Designing a minibinder against cytochrome c553

How does a small helical protein hold a surface that mixes oily side chains with charges and polar backbone? Covering nonpolar groups is favorable, but any polar group buried with them gives up water and needs a new partner. That is the problem posed by this site on Campylobacter cytochrome c553 (soluble cytochrome f), where methionine, valine and leucine lie among lysines and a histidine.

Target sequence: MKIYHIATAVLALNFSLLAADGAAIYKKCAACHGEKADVKYANKVPALTSISKEDRIKALQGYKDGSNNNFGMGKVMQLHAKNLSDEDMATVSEYIDSLK

Starting binder, 92 residues: GYIHLSEKDIDRIVMNLAREIERRFRKRIAAEEPTSVNELRNLLQEAAGPVMEEMIDEGEKYVSSAQLLEILLKLIAEVVKMEAQLPEILNQ

Structure prediction before any mutation:
Amino acid sequence: MKIYHIATAVLALNFSLLAADGAAIYKKCAACHGEKADVKYANKVPALTSISKEDRIKALQGYKDGSNNNFGMGKVMQLHAKNLSDEDMATVSEYIDSLK
Amino acid sequence: GYIHLSEKDIDRIVMNLAREIERRFRKRIAAEEPTSVNELRNLLQEAAGPVMEEMIDEGEKYVSSAQLLEILLKLIAEVVKMEAQLPEILNQ
Repeated sequence: MKIYHIATAVLALNFSLLAADGAAIYKKCAACHGEKADVKYANKVPALTSISKEDRIKALQGYKDGSNNNFGMGKVMQLHAKNLSDEDMATVSEYIDSLK
Repeated sequence: GYIHLSEKDIDRIVMNLAREIERRFRKRIAAEEPTSVNELRNLLQEAAGPVMEEMIDEGEKYVSSAQLLEILLKLIAEVVKMEAQLPEILNQ
């Protein structure tokens, strides 16, 4: 009986983590980009909700590999993007779409 | 390879960087004489971006990405605190 409750809790925790991936990834982005991804940072970095889902993913990929410095924040964004997989980038971009 | 910073070292670095951001911000205020909270916010963010970029560009020679990210996140929190004070700054 006790073993079933522990196994169930472990499974529920794993499912809960999967369901929150986009929001969890975005949590570190909100200080600059806004809780609703609608902030135009320093009057030059466009609101993330004004960018298409695909273009957000391409921008993150470029930040991660160091090719993107469109707004002079490439090192900041690279440090944030460093450990994001392509799946993470798609997941957070979909989450941002949900904030529109 | 890299040096490891104590939490006290990190906090000192963050406060020094926050002071440099404030110094650049005040210089822009004096030069541009902003008249709205939105103008102040833009000037603060324009001062903060380059300091963050310079910190990472120099720091990556000495400090791991994990500790650089820790410094960056704490510095962003300091900038957010400054943003919360902008209405008071405008009225001074």

The structures are computed, and each outcome comes from comparing predicted interfaces, so nothing here is measured. The binder's second and third helices face the target. Mutations are always in the binder, and each variant is made from the baseline, the best design so far.

1. Does Q45L/I56M/S65Q/L69Y weaken the interaction? Q45 lies against target Y41 and A42, hydrogen bonding to the A42 backbone. I56 meets target K75, V76 and L79, S65 hydrogen bonds to target K82, and L69 touches target L79. Result: Yes, the predicted interaction is far weaker. No reliable binding arrangement emerges. Leucine cannot make the glutamine's side-chain hydrogen bond, but four simultaneous mutations leave the cause open.

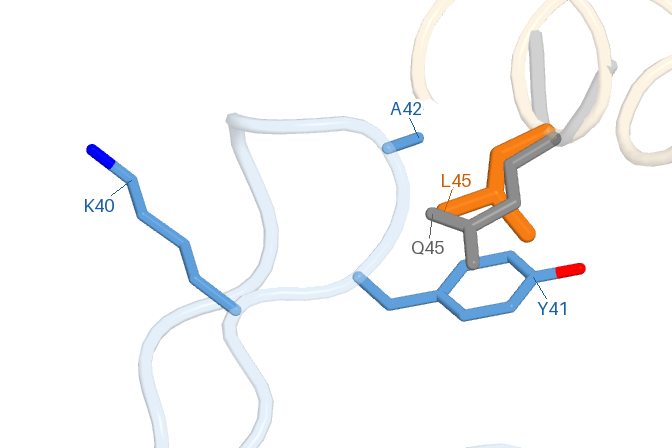
Q45L overlaid on the baseline pose near target K40, Y41 and A42, with the old side chain gray, the new one orange and target residues blue. Dashes in these pictures mark polar contacts in a single prediction; the discussion ignores those that don't recur across predictions.

2. How does predicted affinity change with Q45R/E53D/D57E/S65A? Besides the hydrogen bonds of Q45 and S65, this involves E53, which bonds to the backbone of target G74, K75 and V76, and D57, which forms a salt bridge with target K75. Result: Predicted affinity falls steeply. The binder's placement becomes uncertain. Both acids keep their charge, so their reach may matter, though the other mutations could equally be responsible.

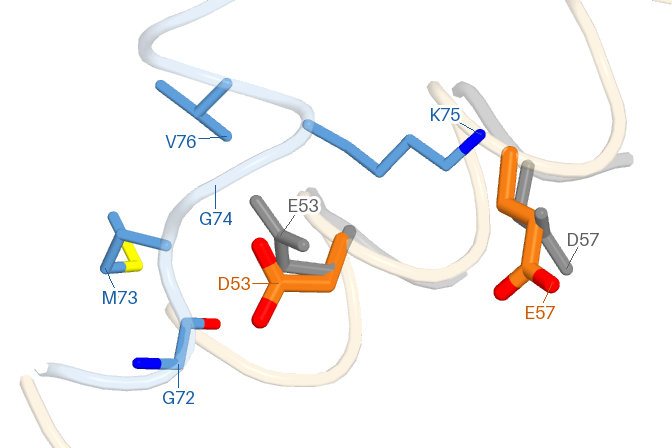
E53D and D57E overlaid on the baseline pose beside target G72 through V76.

3. Is I56V/S65P/L69K/V80K an improvement? I56 and L69 share target L79, S65 meets target K82, and V80 grazes target A31. Result: No, it is a large predicted step backward. The model cannot dock it convincingly. Plausibly, valine covers less nonpolar surface, proline loses the serine hydroxyl, and the lysines bring charge to oily neighbors.

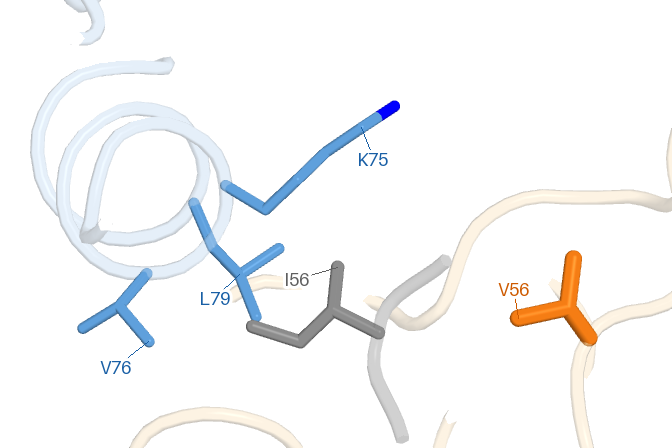
I56V overlaid on the baseline pose near target K75, V76 and L79.

4. Does E46I/E53K/L68Q/L72R loosen the binder's hold? E46 brushes target A42, and E53 bonds to the target backbone. L68 rests on target L79, and L72 on target V76, L79 and H80. Result: Yes, the predicted hold is much looser. No dependable complex appears. Reversing the charge at 53 and making two leucines polar are both reasonable suspects.

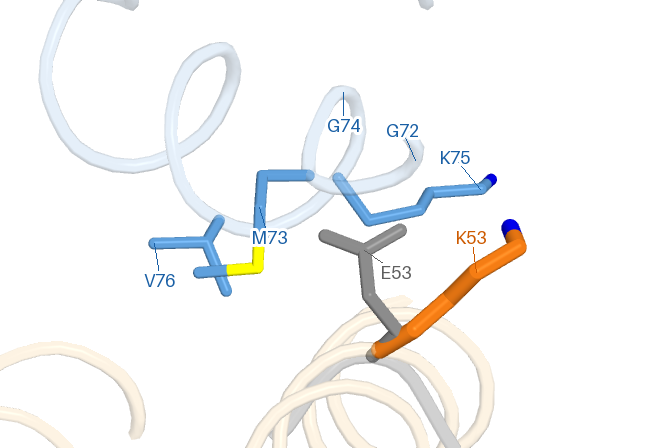
E53K overlaid on the baseline pose beside target G72 through V76.

5. What happens to predicted affinity with N42S/Q45L/S65W/L68F? Binder N42 and Q45 sit on the target loop, at N43 and at Y41 and A42 respectively. S65 and L68 meet target K82 and L79. Result: Predicted affinity drops sharply. With the pose unresolved, lost hydrogen bonds and crowding by the new rings remain guesses.

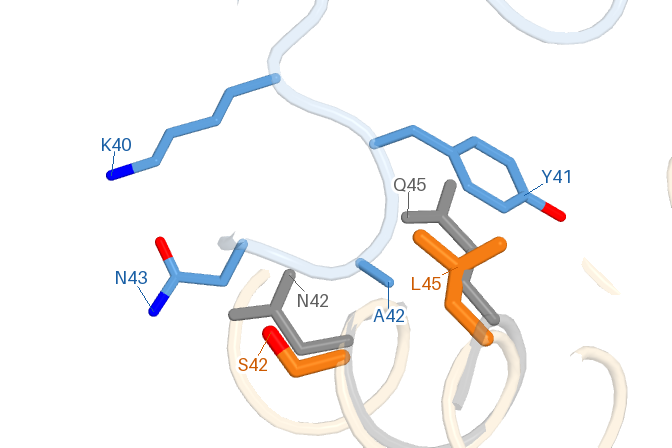
Q45L and N42S overlaid on the baseline pose near target K40 through N43.

6. Does Q45I/G49W/E60W/L68K improve on the baseline? Q45 bonds to the target loop, G49 skims target M73, E60 forms a salt bridge with target K75, and L68 touches target L79. Result: No, it is predicted to be far worse. There is no trustworthy pose to inspect. Tryptophan may not fit where glycine sat, and the charge partner at 60 is gone too.

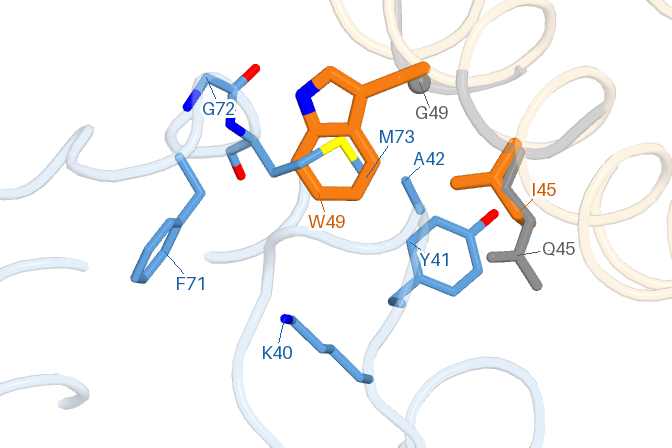
Q45I and G49W overlaid on the baseline pose near target Y41, A42 and M73.

7. Does Q45I/E46L/G49F/L69V weaken binding? Q45 and, lightly, E46 contact target A42. G49 is just within reach of target M73, and L69 lies on target L79. Result: Yes, predicted binding is much weaker. The model again settles on no clear arrangement. Added nonpolar surface is apparently not enough. Every variant replacing Q45 so far fares badly, but none changes it alone.

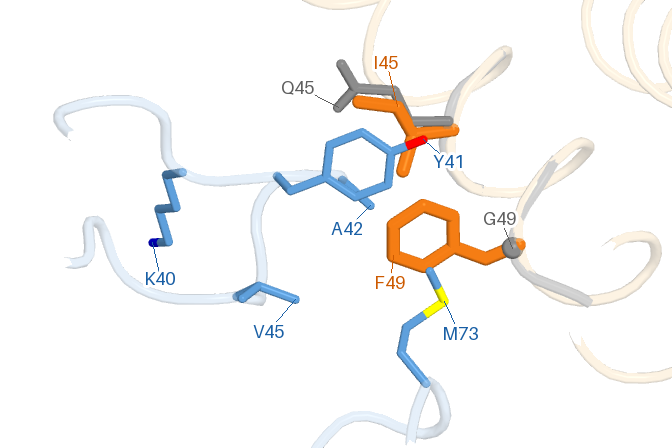
Q45I and G49F overlaid on the baseline pose near target Y41, A42 and M73.

8. How does predicted affinity respond to E53M alone? E53 nestles against target G72, M73, K75 and V76 while hydrogen bonding to the backbone of target residues 74 to 76. Result: Predicted affinity falls a long way. Methionine still touches target M73, K75 and V76, but the hydrogen bonds vanish, and binder M52 loses target V76. The glutamate probably caps the start of a target helix, where exposed backbone NH groups favor a negative acceptor. That would also fit the poor variants containing the shorter aspartate or the positive lysine.

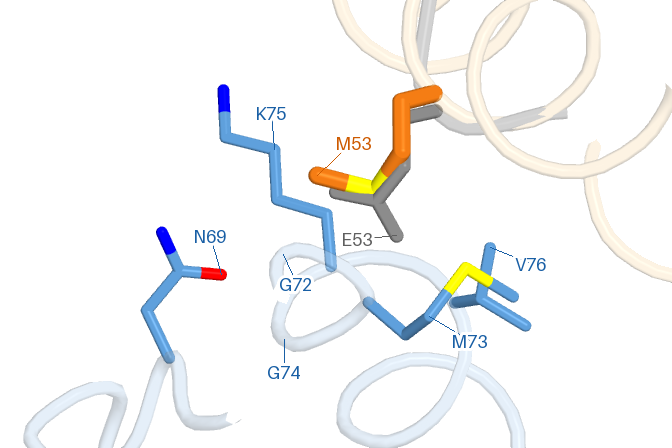
E53M beside target G72, M73, G74, K75 and V76.

9. Is L69Y alone an improvement? L69, in the third helix, leans on target L79. Result: Yes, a predicted improvement, and it becomes the baseline. Tyrosine keeps target L79 and reaches H80, although binder L68 eases off target L79. The larger ring probably covers more of this helix face. The loss in variant 1 therefore seems to come from the accompanying mutations or their combination with tyrosine.

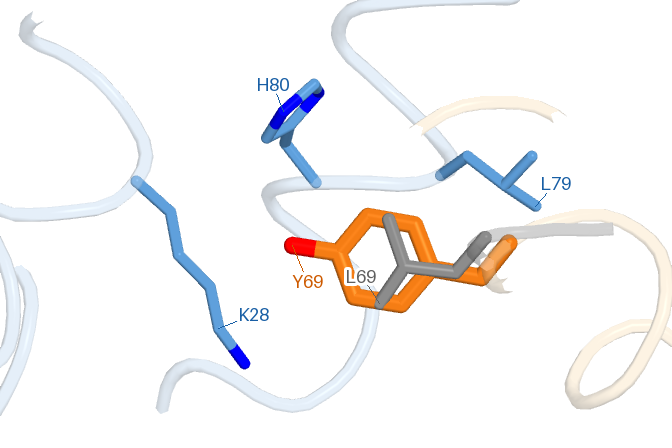
L69Y with target K28, L79 and H80.

10. Does E60L/L72N/I76M/V80S weaken the interaction? E60 pairs with target K75, and L72 covers target V76 and L79. Binder I76 grazes target A31 and H80, and binder V80 grazes A31. Result: Yes, the predicted interaction weakens greatly. N72 gains a hydrogen bond to target H80, M76 presses on target A31 and H80, and S80 still skims A31. L60, however, has no lasting partner. The new contacts probably cannot repay the lost salt bridge and leucine packing.

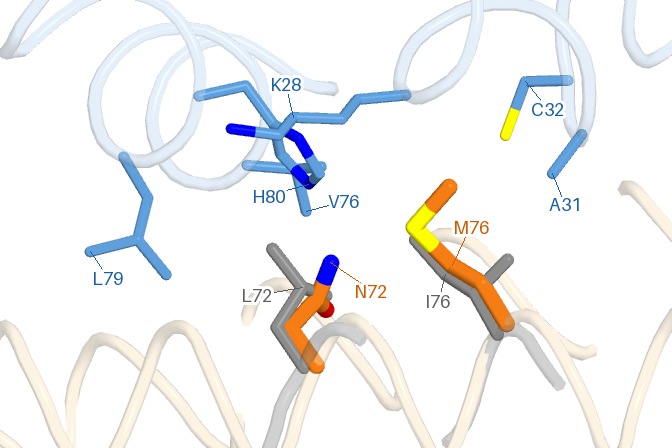
L72N and I76M near target A31, V76, L79 and H80.

11. Where does I56N/D57Y/E60Q/L72I take predicted affinity? I56 and L72 both cover target V76 and L79, while D57 and E60 pair with target K75. Result: Predicted affinity falls heavily. The docking is uncertain. Removing both acids while putting a polar group on the oily patch offers a likely explanation.

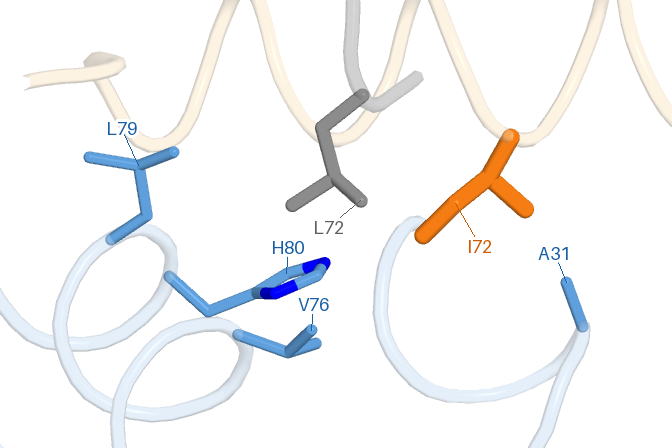
L72I overlaid on the baseline pose near target V76, L79 and H80.

12. Is A48P/E53Y/D57S/L68K better than the baseline? A48 and L68 lightly touch target Y41 and L79 respectively. E53 bonds to the target backbone, and D57 pairs with target K75. Result: No, it is a major predicted setback. No credible pose is found. Losing E53 could suffice, judging by variant 8, and proline may also distort the second helix.

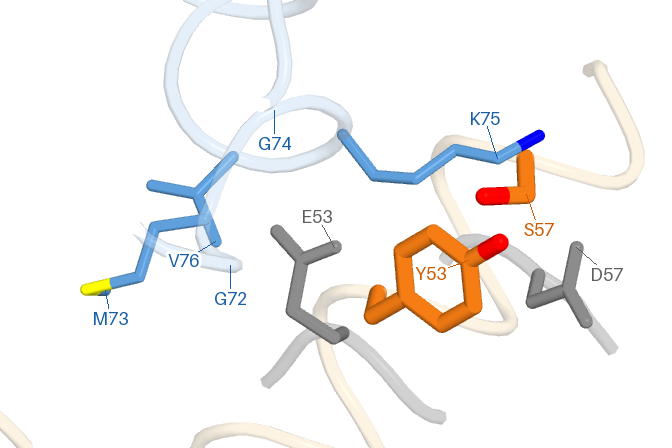
E53Y and D57S overlaid on the baseline pose beside target G72 through V76.

13. Does E33K weaken the interaction? E33 sits in a binder loop with no regular target contact. Result: No, the predicted interaction is essentially unaffected, and the baseline stays. Lysine finds no partner either, which probably explains why the charge reversal is tolerated.

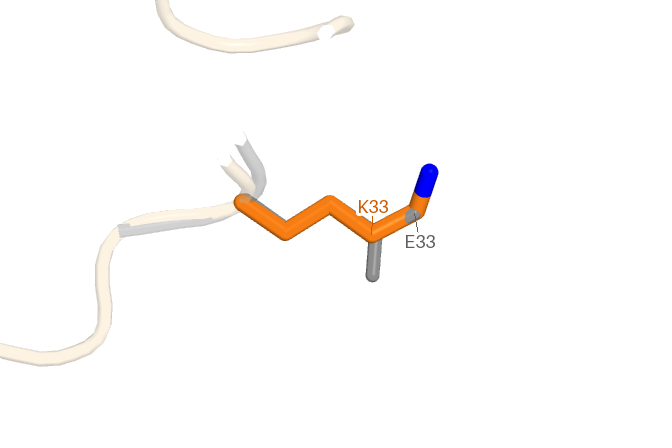
E33K, with no target residue close enough to draw.

14. What does D57S alone do to predicted affinity? D57 is one of two binder acids paired with target K75. Result: Predicted affinity holds steady, and the baseline is unchanged. Serine rests against that lysine without a salt bridge, and binder L73 picks up target K28. The bridge from 57 appears dispensable, perhaps because E60 remains.

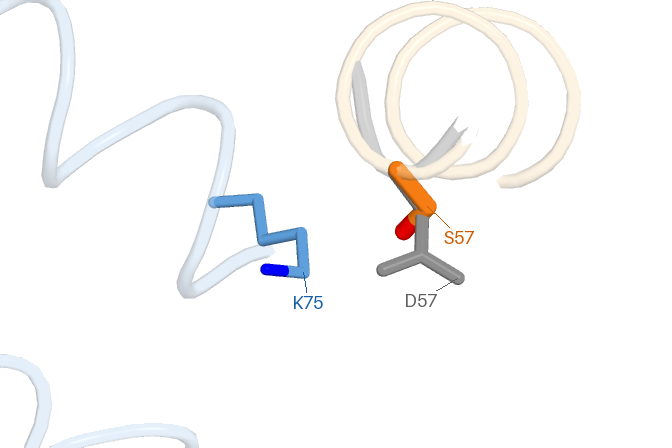
D57S beside target K75.

15. Is N16D/D57S/V79I/L90A an improvement? D57 pairs with target K75, whereas binder N16, V79 and L90 have no persistent target contacts. Result: Yes, it is predicted to be better, and all four mutations carry forward. S57 only brushes target K75, and the others remain off the interface. Since D57S alone is neutral, the other mutations or the combination presumably matter, but the contacts do not show how.

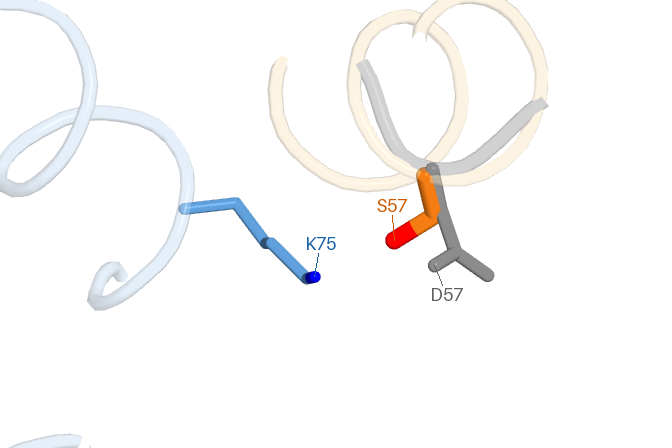
D57S next to target K75.

16. Does D9E/E33K/P50A/G59R weaken the interaction? None of these binder residues, in the first helix, a loop and the second helix, steadily touches the target. Result: No, the predicted interaction tightens, giving a new baseline. The replacements also stay clear of the target, while S57 settles against target K75. Alanine and arginine favor helices more than proline and glycine do, so a steadier second helix is plausible, though no single mutation can be credited.

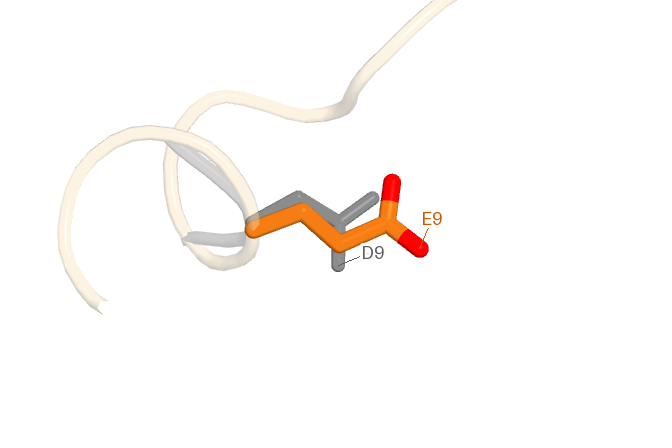
D9E, with no target residue near enough to be shown.

17. How does predicted affinity change with I56N/L68M/L72W/I76F? I56, L68 and L72 surround target L79, with I56 and L72 also on target V76. Binder I76 skims target A31 and H80. Result: Predicted affinity falls sharply. The model offers no firm placement. Asparagine probably suits the oily patch poorly, and two large rings may overfill it.

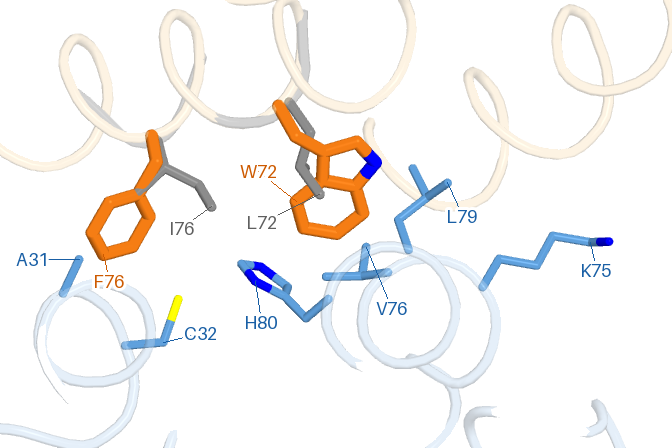
L72W and I76F overlaid on the baseline pose near target A31, V76, L79 and H80.

The best design is variant 16, which carries D9E/N16D/E33K/P50A/D57S/G59R/L69Y/V79I/L90A. It is predicted to bind far better than the start, with a confidently modelled interface.

Final sequence: GYIHLSEKEIDRIVMDLAREIERRFRKRIAAEKPTSVNELRNLLQEAAGAVMEEMISEREKYVSSAQLYEILLKLIAEIVKMEAQLPEIANQ

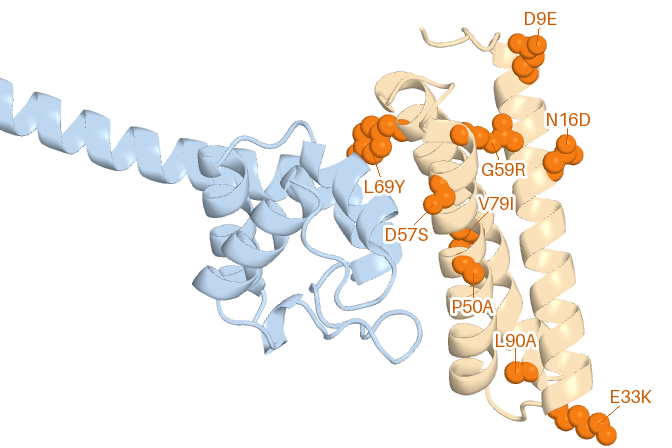
The final complex, with the target pale blue, the binder pale orange and side chains that differ from the start as orange spheres.

What does this target want? The predictions most clearly favor glutamate at binder position 53, bonded to the backbone of target G74, K75 and V76, and tyrosine at 69, which packs on target L79 and H80 and, in the final model, hydrogen bonds to H80.

They also favor medium-sized nonpolar side chains, M52, I56, L68 and L72, over target V76 and L79. Around these, binder N42 and Q45 hold the target loop, E60 pairs with target K75, and S65 bonds to target K82. These assignments are less certain, because none of these positions is mutated alone. Serine suffices at 57, and helix-friendly residues away from the interface may help.

The predictions argue against replacing E53 and, more tentatively, against polar or charged groups at 56, 68 and 72, bulky rings at 49 or 72, and trading the surrounding polar contacts for nonpolar bulk.